Tuning a nanobody against a leucine-rich repeat protein

The target was a leucine-rich repeat domain-containing protein from Lachnospiraceae bacteria, and the sequence used here may be just one domain of it. The site was a patch of beta strands and adjoining loops, where leucines and isoleucines lay among polar side chains. The binder was a nanobody of 123 residues, numbered sequentially along the chain rather than by an antibody scheme.

Target sequence: MSDQLNEIGDRAFFGCGSLDLLIIPDSVTKIGQDAFTGTNKQFIIQCSFGSYAEEYARKNKIKYQLV

Starting nanobody: QVQLVESGGGLVQAGGSLRLSCAASGAVSSLNQITWFRQAPGKEREFVAAVFFKLDIPTYLPSVKGRFTISRDNAKNTVYLQMSSLKPEDTAVYYCGGSSSRYQISKRTTAYWGQGTQVTVSS

The two are predicted to dock like this:
């Protein structure tokens, strides 16, 4: 039941070249420095319309899909 | 242990359709997702489509969205990939992978792999 993710830490997925998709729930309101630096070119964030993750992905030019 | 067996690959003309199957057996209750990957000669294995067992919404590689549909038949422990409007660039060995992850798709977090099924799309 406790799957409330509130933040993604600094460098949490740094250099994860095999990471293709990450579902970021609405509860996440902070993503740390270099969290996705070095991920592969096809990496996609899946998130909700209006979420912090959507705004983060847009501002950082990371591909995303709305669910 | 989980076993995954793919089937349904073959040779098809561009614009055609194929339906791939991924049959799961063994400790299938340990899985939270089944994901289709594909690998073309000389390329890295890439994500194609996934179904997360707790979610209603399947996930697709953008270049196949609208052409491919992933679905699940729980009674048969089988996941299907219906491929339509096939293009030569879809030519690859298609693999199904099983994972307990609820949040991410990655070949590195995929615990179980099938043997692969070849899909060849001729122009």
């Amino acid at each position: 039941m406790s799957d409330q993710l509130n933040e993604i830490g600094d460098r949490a997925f740094f250099g994860c070249g095999s990471l293709d998709l990450l579902i970021i729930p609405d509860s996440v309101t902070k993503i740390g420095q270099d969290a996705f630096t070095g991920t592969n070119k096809q990496f996609i964030i899946q998130c909700s319309f209006g979420s912090y993750a959507e705004e983060y992905a847009r501002k950082n030019k990371i591909k995303y899909q709305l669910v | 242990q989980v076993q995954l067996v793919e089937s349904g690959g073959g040779l098809v003309q561009a614009g055609g359709s194929l339906r791939l199957s991924c049959a799961a057996s063994g400790a299938v209750s340990s899985l939270n997702q089944i994901t289709w990957f594909r690998q073309a000669p000389g390329k890295e294995r890439e994500f194609v489509a996934a179904v997360f067992f707790k979610l209603d919404i399947p996930t697709y590689l953008p270049s196949v969205k609208g052409r491919f549909t992933i679905s699940r038949d729980n009674a048969k422990n089988t996941v299907y990939l219906q491929m339509s409007s096939l293009k030569p660039e879809d030519t690859a060995v298609y693999y199904c992978g099983g994972s307990s992850s609820r949040y991410q798709i990655s070949k590195r977090t995929t615990a179980y792999w099938g043997q692969g099924t070849q899909v060849t799309v001729s122009s």

All structures and binding effects here were computed, not measured, and may be mistaken.

In the starting model, the nanobody's CDR3 loop ran alongside the target's S18 to I23. The backbone of nanobody residue I105 hydrogen bonded to that of target D20 and L21, and Y103 did the same with I23. From CDR2, the nanobody's F52, I57 and T59 lay against the target's I23, V67 and L21, respectively. Its framework residues F47, L61 and P62 met the target's D20, Q42 and I44. Each new design added one nanobody mutation to the best design so far and was compared with it.

The first design, K54R in CDR2, ranked about level with the start. Neither lysine nor arginine made a lasting contact with the target, so exchanging one long, positive side chain for another gave the interface nothing new. K54 stayed.

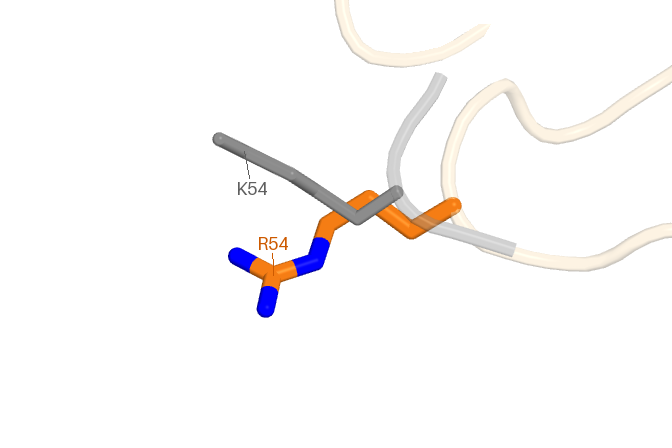
K54R, with no target residue near enough to draw; in the close-ups the old side chain is gray, the new one orange and any target residues blue. Here and below, any dashes link polar atoms that lie close in one sampled model; only those that persist from model to model count as bonds in the text.

Q104L, in CDR3, was predicted to leave binding essentially unchanged. The glutamine had rested on the target's L19, and the leucine did likewise. A nonpolar side chain is a reasonable partner for a leucine, but here it reached no further than the old one, and the mutation was not kept.

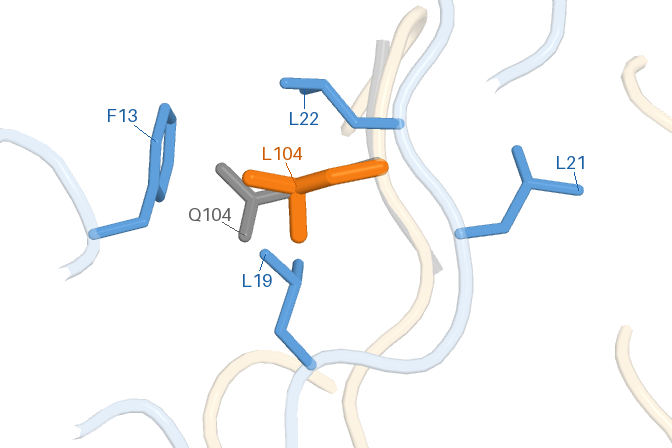
Q104L beside the target's F13, L19, L21 and L22.

R108D, further along CDR3, was predicted to improve binding. The arginine had simply leaned on the target's S18. The aspartate kept that contact and added a hydrogen bond, although the nanobody's S106 lost its bond to the S18 side chain. A short carboxylate is a good acceptor for a serine hydroxyl, which may explain the gain, though the mutation also reversed the charge. This became the best design so far.

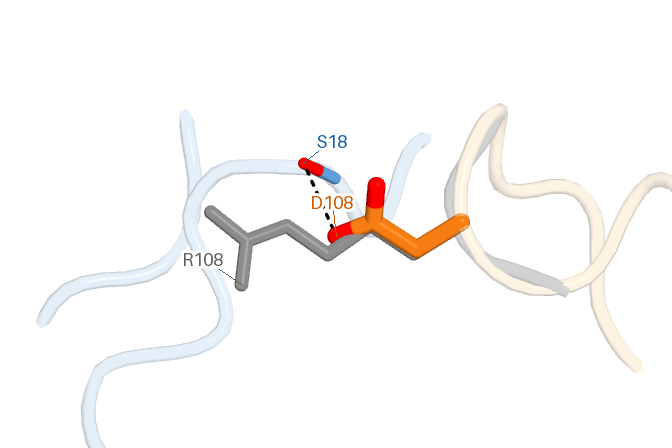
R108D with the target's S18.

For T59M in CDR2, the predicted effect was neutral. Threonine had touched the target's L21 and hydrogen bonded to Q46. Methionine gave up the bond and spread across L21, I23 and Q46. Elsewhere in the nanobody, S106 recovered its bond to the S18 side chain, while F52 lost a contact it had been making with L21. The gains and losses seem to have cancelled, and T59 remained.

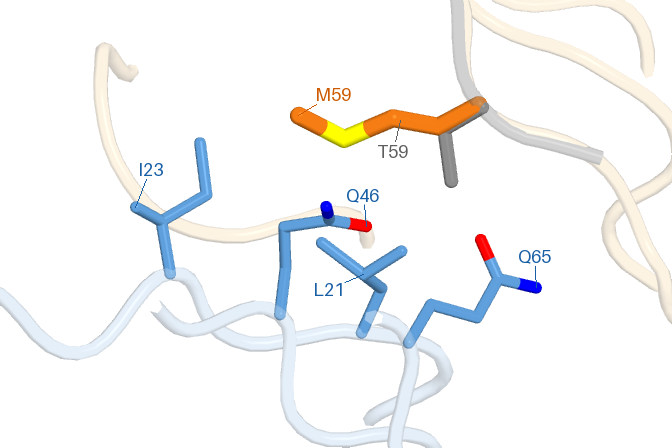
T59M among the target's L21, I23, Q46 and Q65.

Q104L was then tried with D108 in place, and the design ranked higher. Where glutamine had touched only the target's L19, leucine now reached both L19 and L22. The nanobody's S106 regained its bond to the S18 side chain, and its Y60 lost a backbone hydrogen bond to the target's Q65. Covering more nonpolar surface was a plausible source of the gain. Since the same mutation had made no difference earlier, its value apparently depended on the rest of the loop. The best design so far now carried R108D and Q104L.

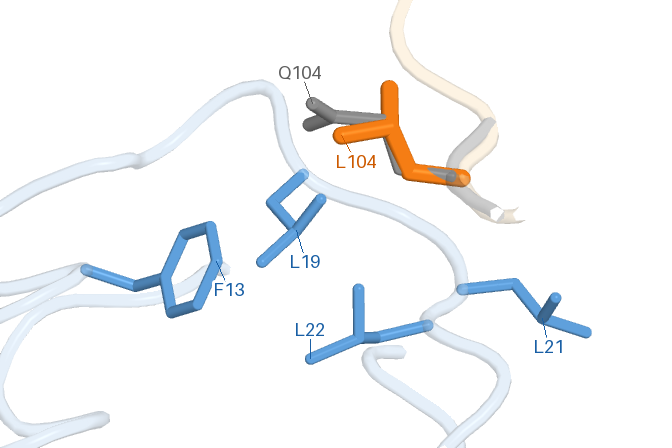
Q104L in the design carrying D108, with the target's F13, L19, L21 and L22.

Next door in CDR3, I105V made no appreciable difference to predicted binding. Valine preserved the backbone hydrogen bonds to the target's D20 and L21 and sat against both residues, as isoleucine had. The nanobody's T59 also picked up a contact with the target's I44. Both valine and isoleucine branch at the beta carbon and favor an extended backbone, so isoleucine's extra carbon looked dispensable. With nothing gained, I105 was retained.

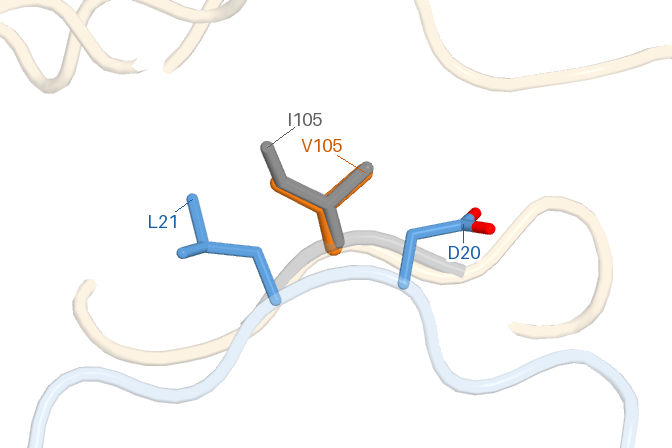
I105V against the target's D20 and L21.

S106H, also in CDR3, was predicted to impair binding severely. Serine had hydrogen bonded to both the backbone and the side chain of the target's S18. With histidine, the nanobody could not be placed on the target with any confidence, so there were no new contacts to interpret. Perhaps the ring was too bulky for a spot where a small hydroxyl had fitted closely. The serine stayed.

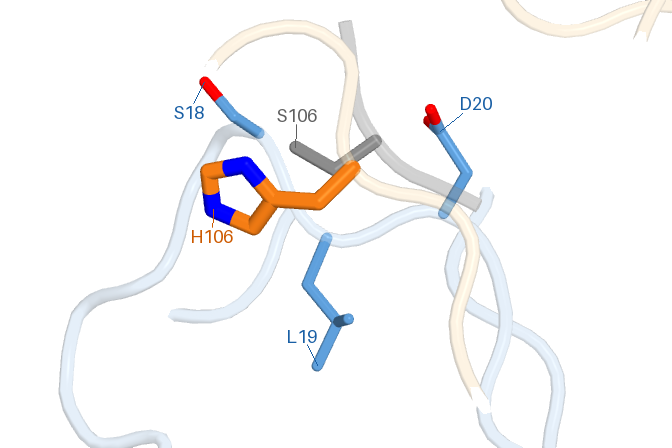
S106H near the target's S18, L19 and D20.

Back in CDR2, F52G ranked far lower than the best design so far. The phenylalanine ring had covered the target's L21 and I23, whereas glycine, having no side chain, made no consistent contact. That probably left a gap over this hydrophobic pair, and glycine's flexibility may also have loosened the loop. The mutation was dropped.

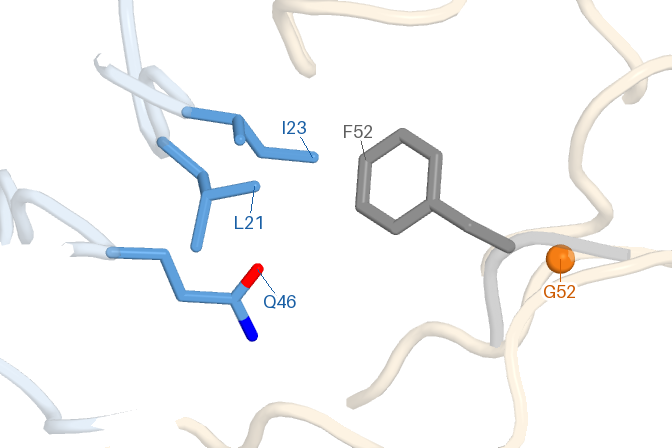
F52G with the target's L21, I23 and Q46.

The CDR3 mutation Y103A ranked about the same as the best design so far. Tyrosine had touched the target's M1 and made a backbone hydrogen bond with I23. Alanine lost the M1 contact but kept the bond, which needs no particular side chain. In this design the ring seemed to contribute little, but removing it brought no benefit, and Y103 stayed.

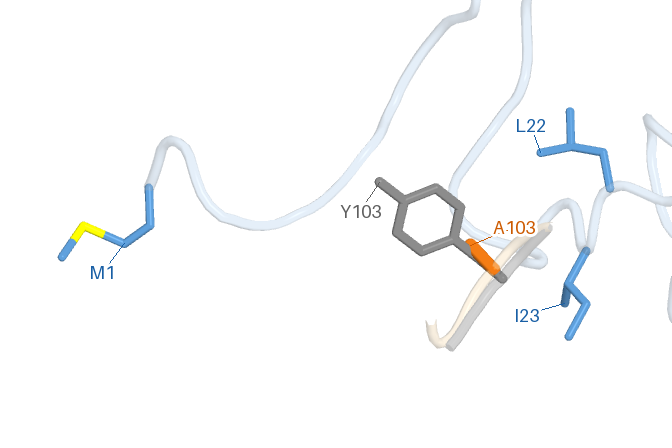
Y103A alongside the target's M1, L22 and I23.

The predicted effect of F52L in CDR2 was negative. Leucine still touched the target's L21 and I23, just as phenylalanine had, while the nanobody's P62 shifted from the target's I44 to Q42. The contacts alone did not explain the decline. One possibility is that a broad, flat ring covered the pair more snugly than a smaller, branched side chain could. F52 was kept.

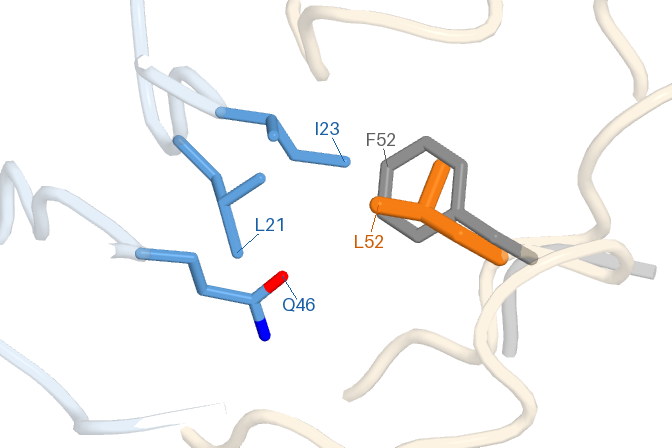
F52L over the target's L21, I23 and Q46.

T59Y, in the same loop, was predicted to impair binding. Tyrosine lay against the target's L21, I23 and Q46, and threonine's hydrogen bond to Q46 disappeared. Methionine had made the same trade at no overall cost, so the missing bond was unlikely to be the whole reason. A rigid ring may have been harder to accommodate than a flexible chain. The threonine was left in place.

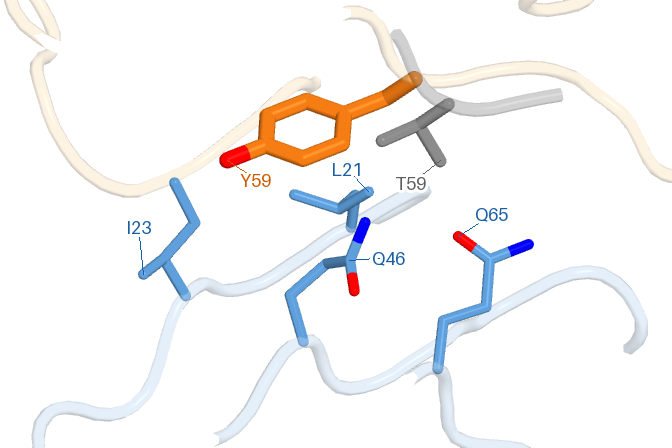
T59Y among the target's L21, I23, Q46 and Q65.

With Y103D in CDR3, predicted binding held steady. Like alanine, aspartate lost tyrosine's contact with the target's M1 and preserved the backbone bond to I23. That even a negative charge was tolerated again suggested that the backbone was doing most of the work here. The mutation was not carried forward.

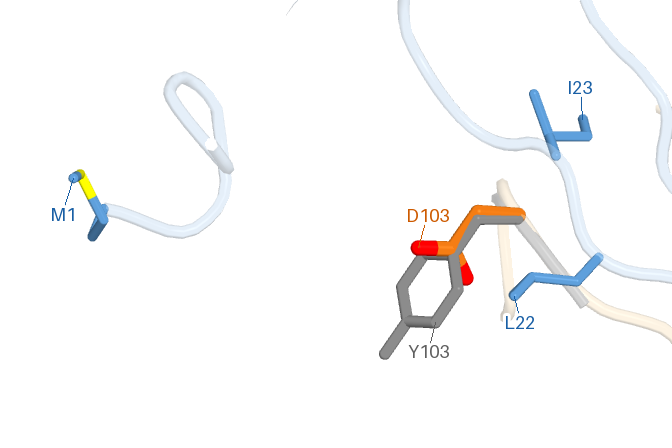
Y103D alongside the target's M1, L22 and I23.

I57V in CDR2 ranked neither higher nor lower. Isoleucine had rested on V67 at the target's C-terminus, while the shorter valine only grazed V67 and Q46. Weakening that contact had no evident cost, which suggested it was a minor part of the interface. I57 remained.

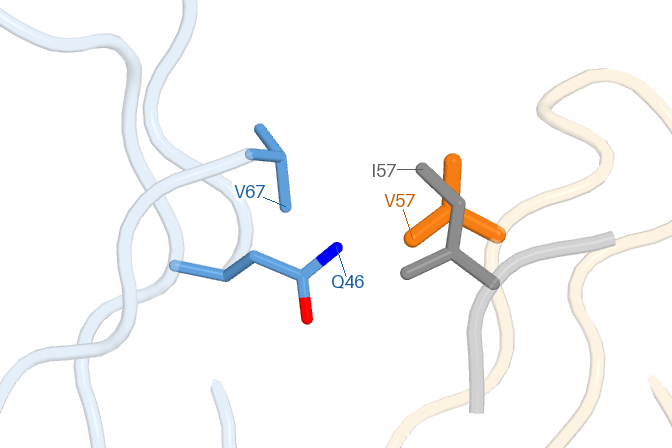
I57V near the target's Q46 and V67.

For I105M in CDR3, the predicted effect was strongly negative. Isoleucine had sat against the target's D20 and L21 and paired with their backbone, but the methionine design yielded no reliable bound arrangement. As valine had been tolerated, hydrophobicity alone was apparently not enough. The position may need a compact, beta-branched residue to keep the backbone lined up with the target's strand. The isoleucine stayed.

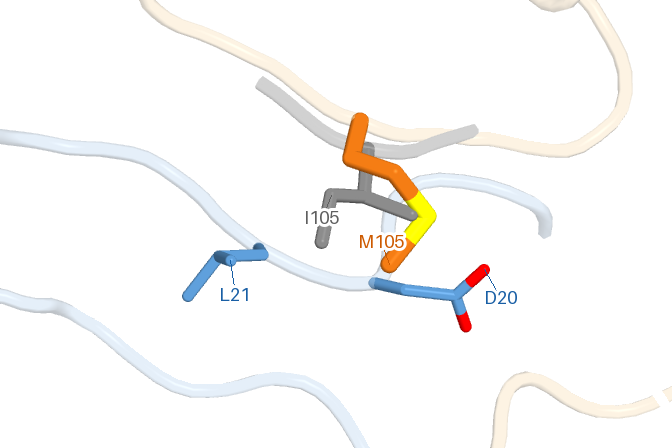
I105M with the target's D20 and L21.

P58L in CDR2 was predicted to improve binding. Proline had only brushed the target's Q46 and Q65, and leucine only brushed Q46, so direct contact offered no explanation. The changes lay elsewhere in the nanobody. F47 gained a contact with the target's L21, I57 settled on I23, and Y60 recovered its backbone hydrogen bond to Q65, while L61 left Q42. Proline restricts the backbone, and replacing it may have let this stretch sit more comfortably on the target. P58L joined Q104L and R108D in the best design so far.

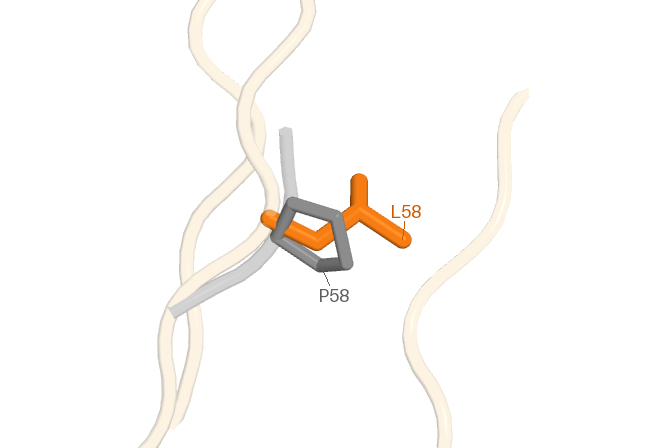
P58L, with the previous nanobody laid onto the new pose and no target residue close enough to draw.

On that background, Y103T in CDR3 ranked lower. The tyrosine had by now come to rest on the target's P25. Threonine lost that contact while keeping the backbone bond to I23, and new contacts from the nanobody's I57 to Q46 and L104 to L22 did not make up the difference. Aromatic rings often stack well on proline, so the tyrosine may have become more useful than when alanine and aspartate were tried. Those were tested before P58L, however, so a poor fit peculiar to threonine was also possible. Y103 was kept.

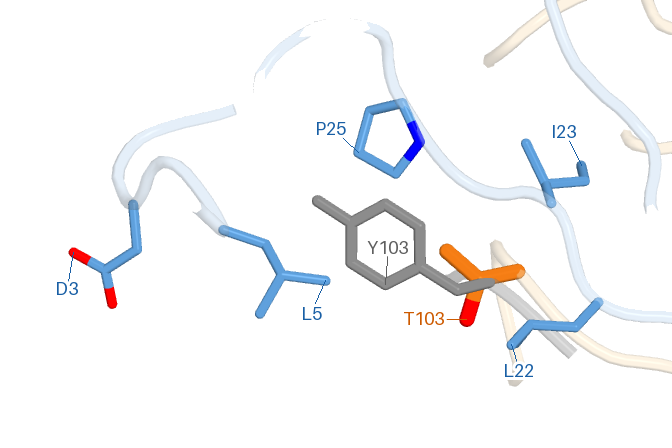
Y103T with the target's D3, L5, L22, I23 and P25.

The predicted effect of I57M in CDR2 was negligible. Isoleucine had been touching the target's I23, and the longer methionine reached both I23 and V67. As with valine, changing the contact with V67 seemed to matter little, and the mutation was not adopted.

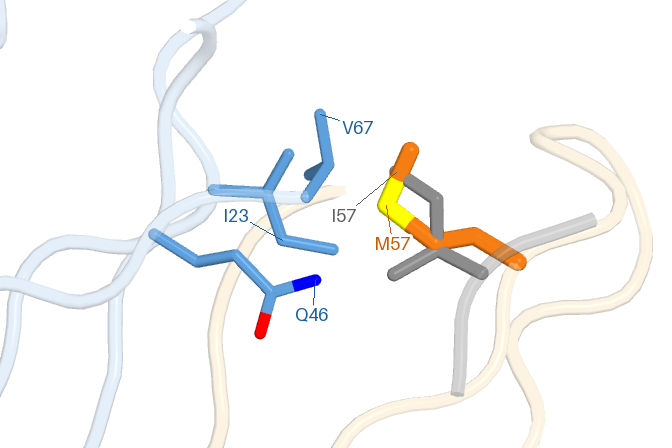
I57M beside the target's I23, Q46 and V67.

F52I in CDR2 was predicted to impair binding sharply. Phenylalanine had spanned the target's L21 and I23, but isoleucine reached only I23, and the nanobody's I105 also lost its side-chain contact with the target's D20. This fitted the other results at position 52. Leucine, which still touched both hydrophobic residues, had cost less than glycine or isoleucine, which did not. The phenylalanine stayed.

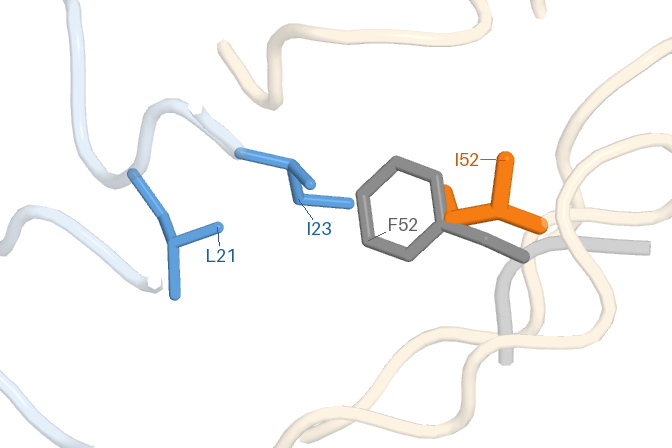
F52I with the target's L21 and I23.

The best design overall carried P58L, Q104L and R108D. It ranked far higher than the starting nanobody, although its predicted interface was only moderately confident.

Final nanobody: QVQLVESGGGLVQAGGSLRLSCAASGAVSSLNQITWFRQAPGKEREFVAAVFFKLDILTYLPSVKGRFTISRDNAKNTVYLQMSSLKPEDTAVYYCGGSSSRYLISKDTTAYWGQGTQVTVSS

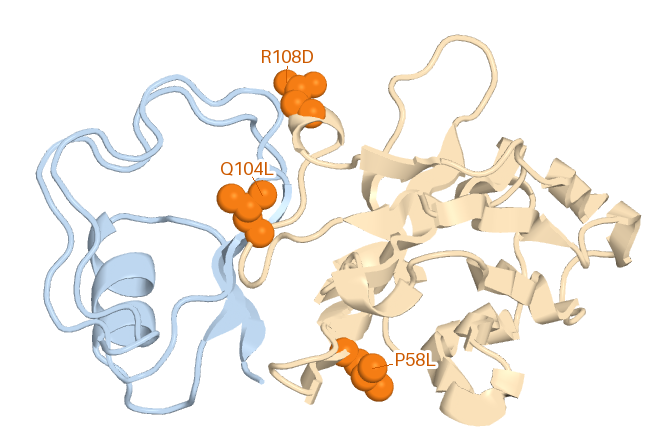
The whole final complex, with the target in pale blue, the nanobody in pale orange and the side chains that differ from the start as orange spheres.

Taken together, the predictions favored a binder that paired its backbone with the target's D20, L21 and I23, through CDR3 positions 103 and 105, and covered L21 and I23 with nonpolar side chains. Phenylalanine at nanobody position 52 was the preferred cover, flanked in the final model by F47, L55 and I57. Position 105 suited a beta-branched isoleucine or valine. Around the target's S18, the predictions favored short polar residues, serine at 106 and aspartate at 108. With that aspartate present, leucine at 104 was preferred beside the target's L19.

At the other side of the site, threonine at nanobody position 59 offered hydrogen bonds to the target's Q46 and Q65, and leucine was favored over proline at 58, probably indirectly. Positions 54 and 57 tolerated the similar residues tried, while tyrosine remained the safest choice at 103. The changes to avoid, according to the predictions, were giving up the ring at 52, and placing methionine at 105, histidine at 106, tyrosine at 59 or threonine at 103.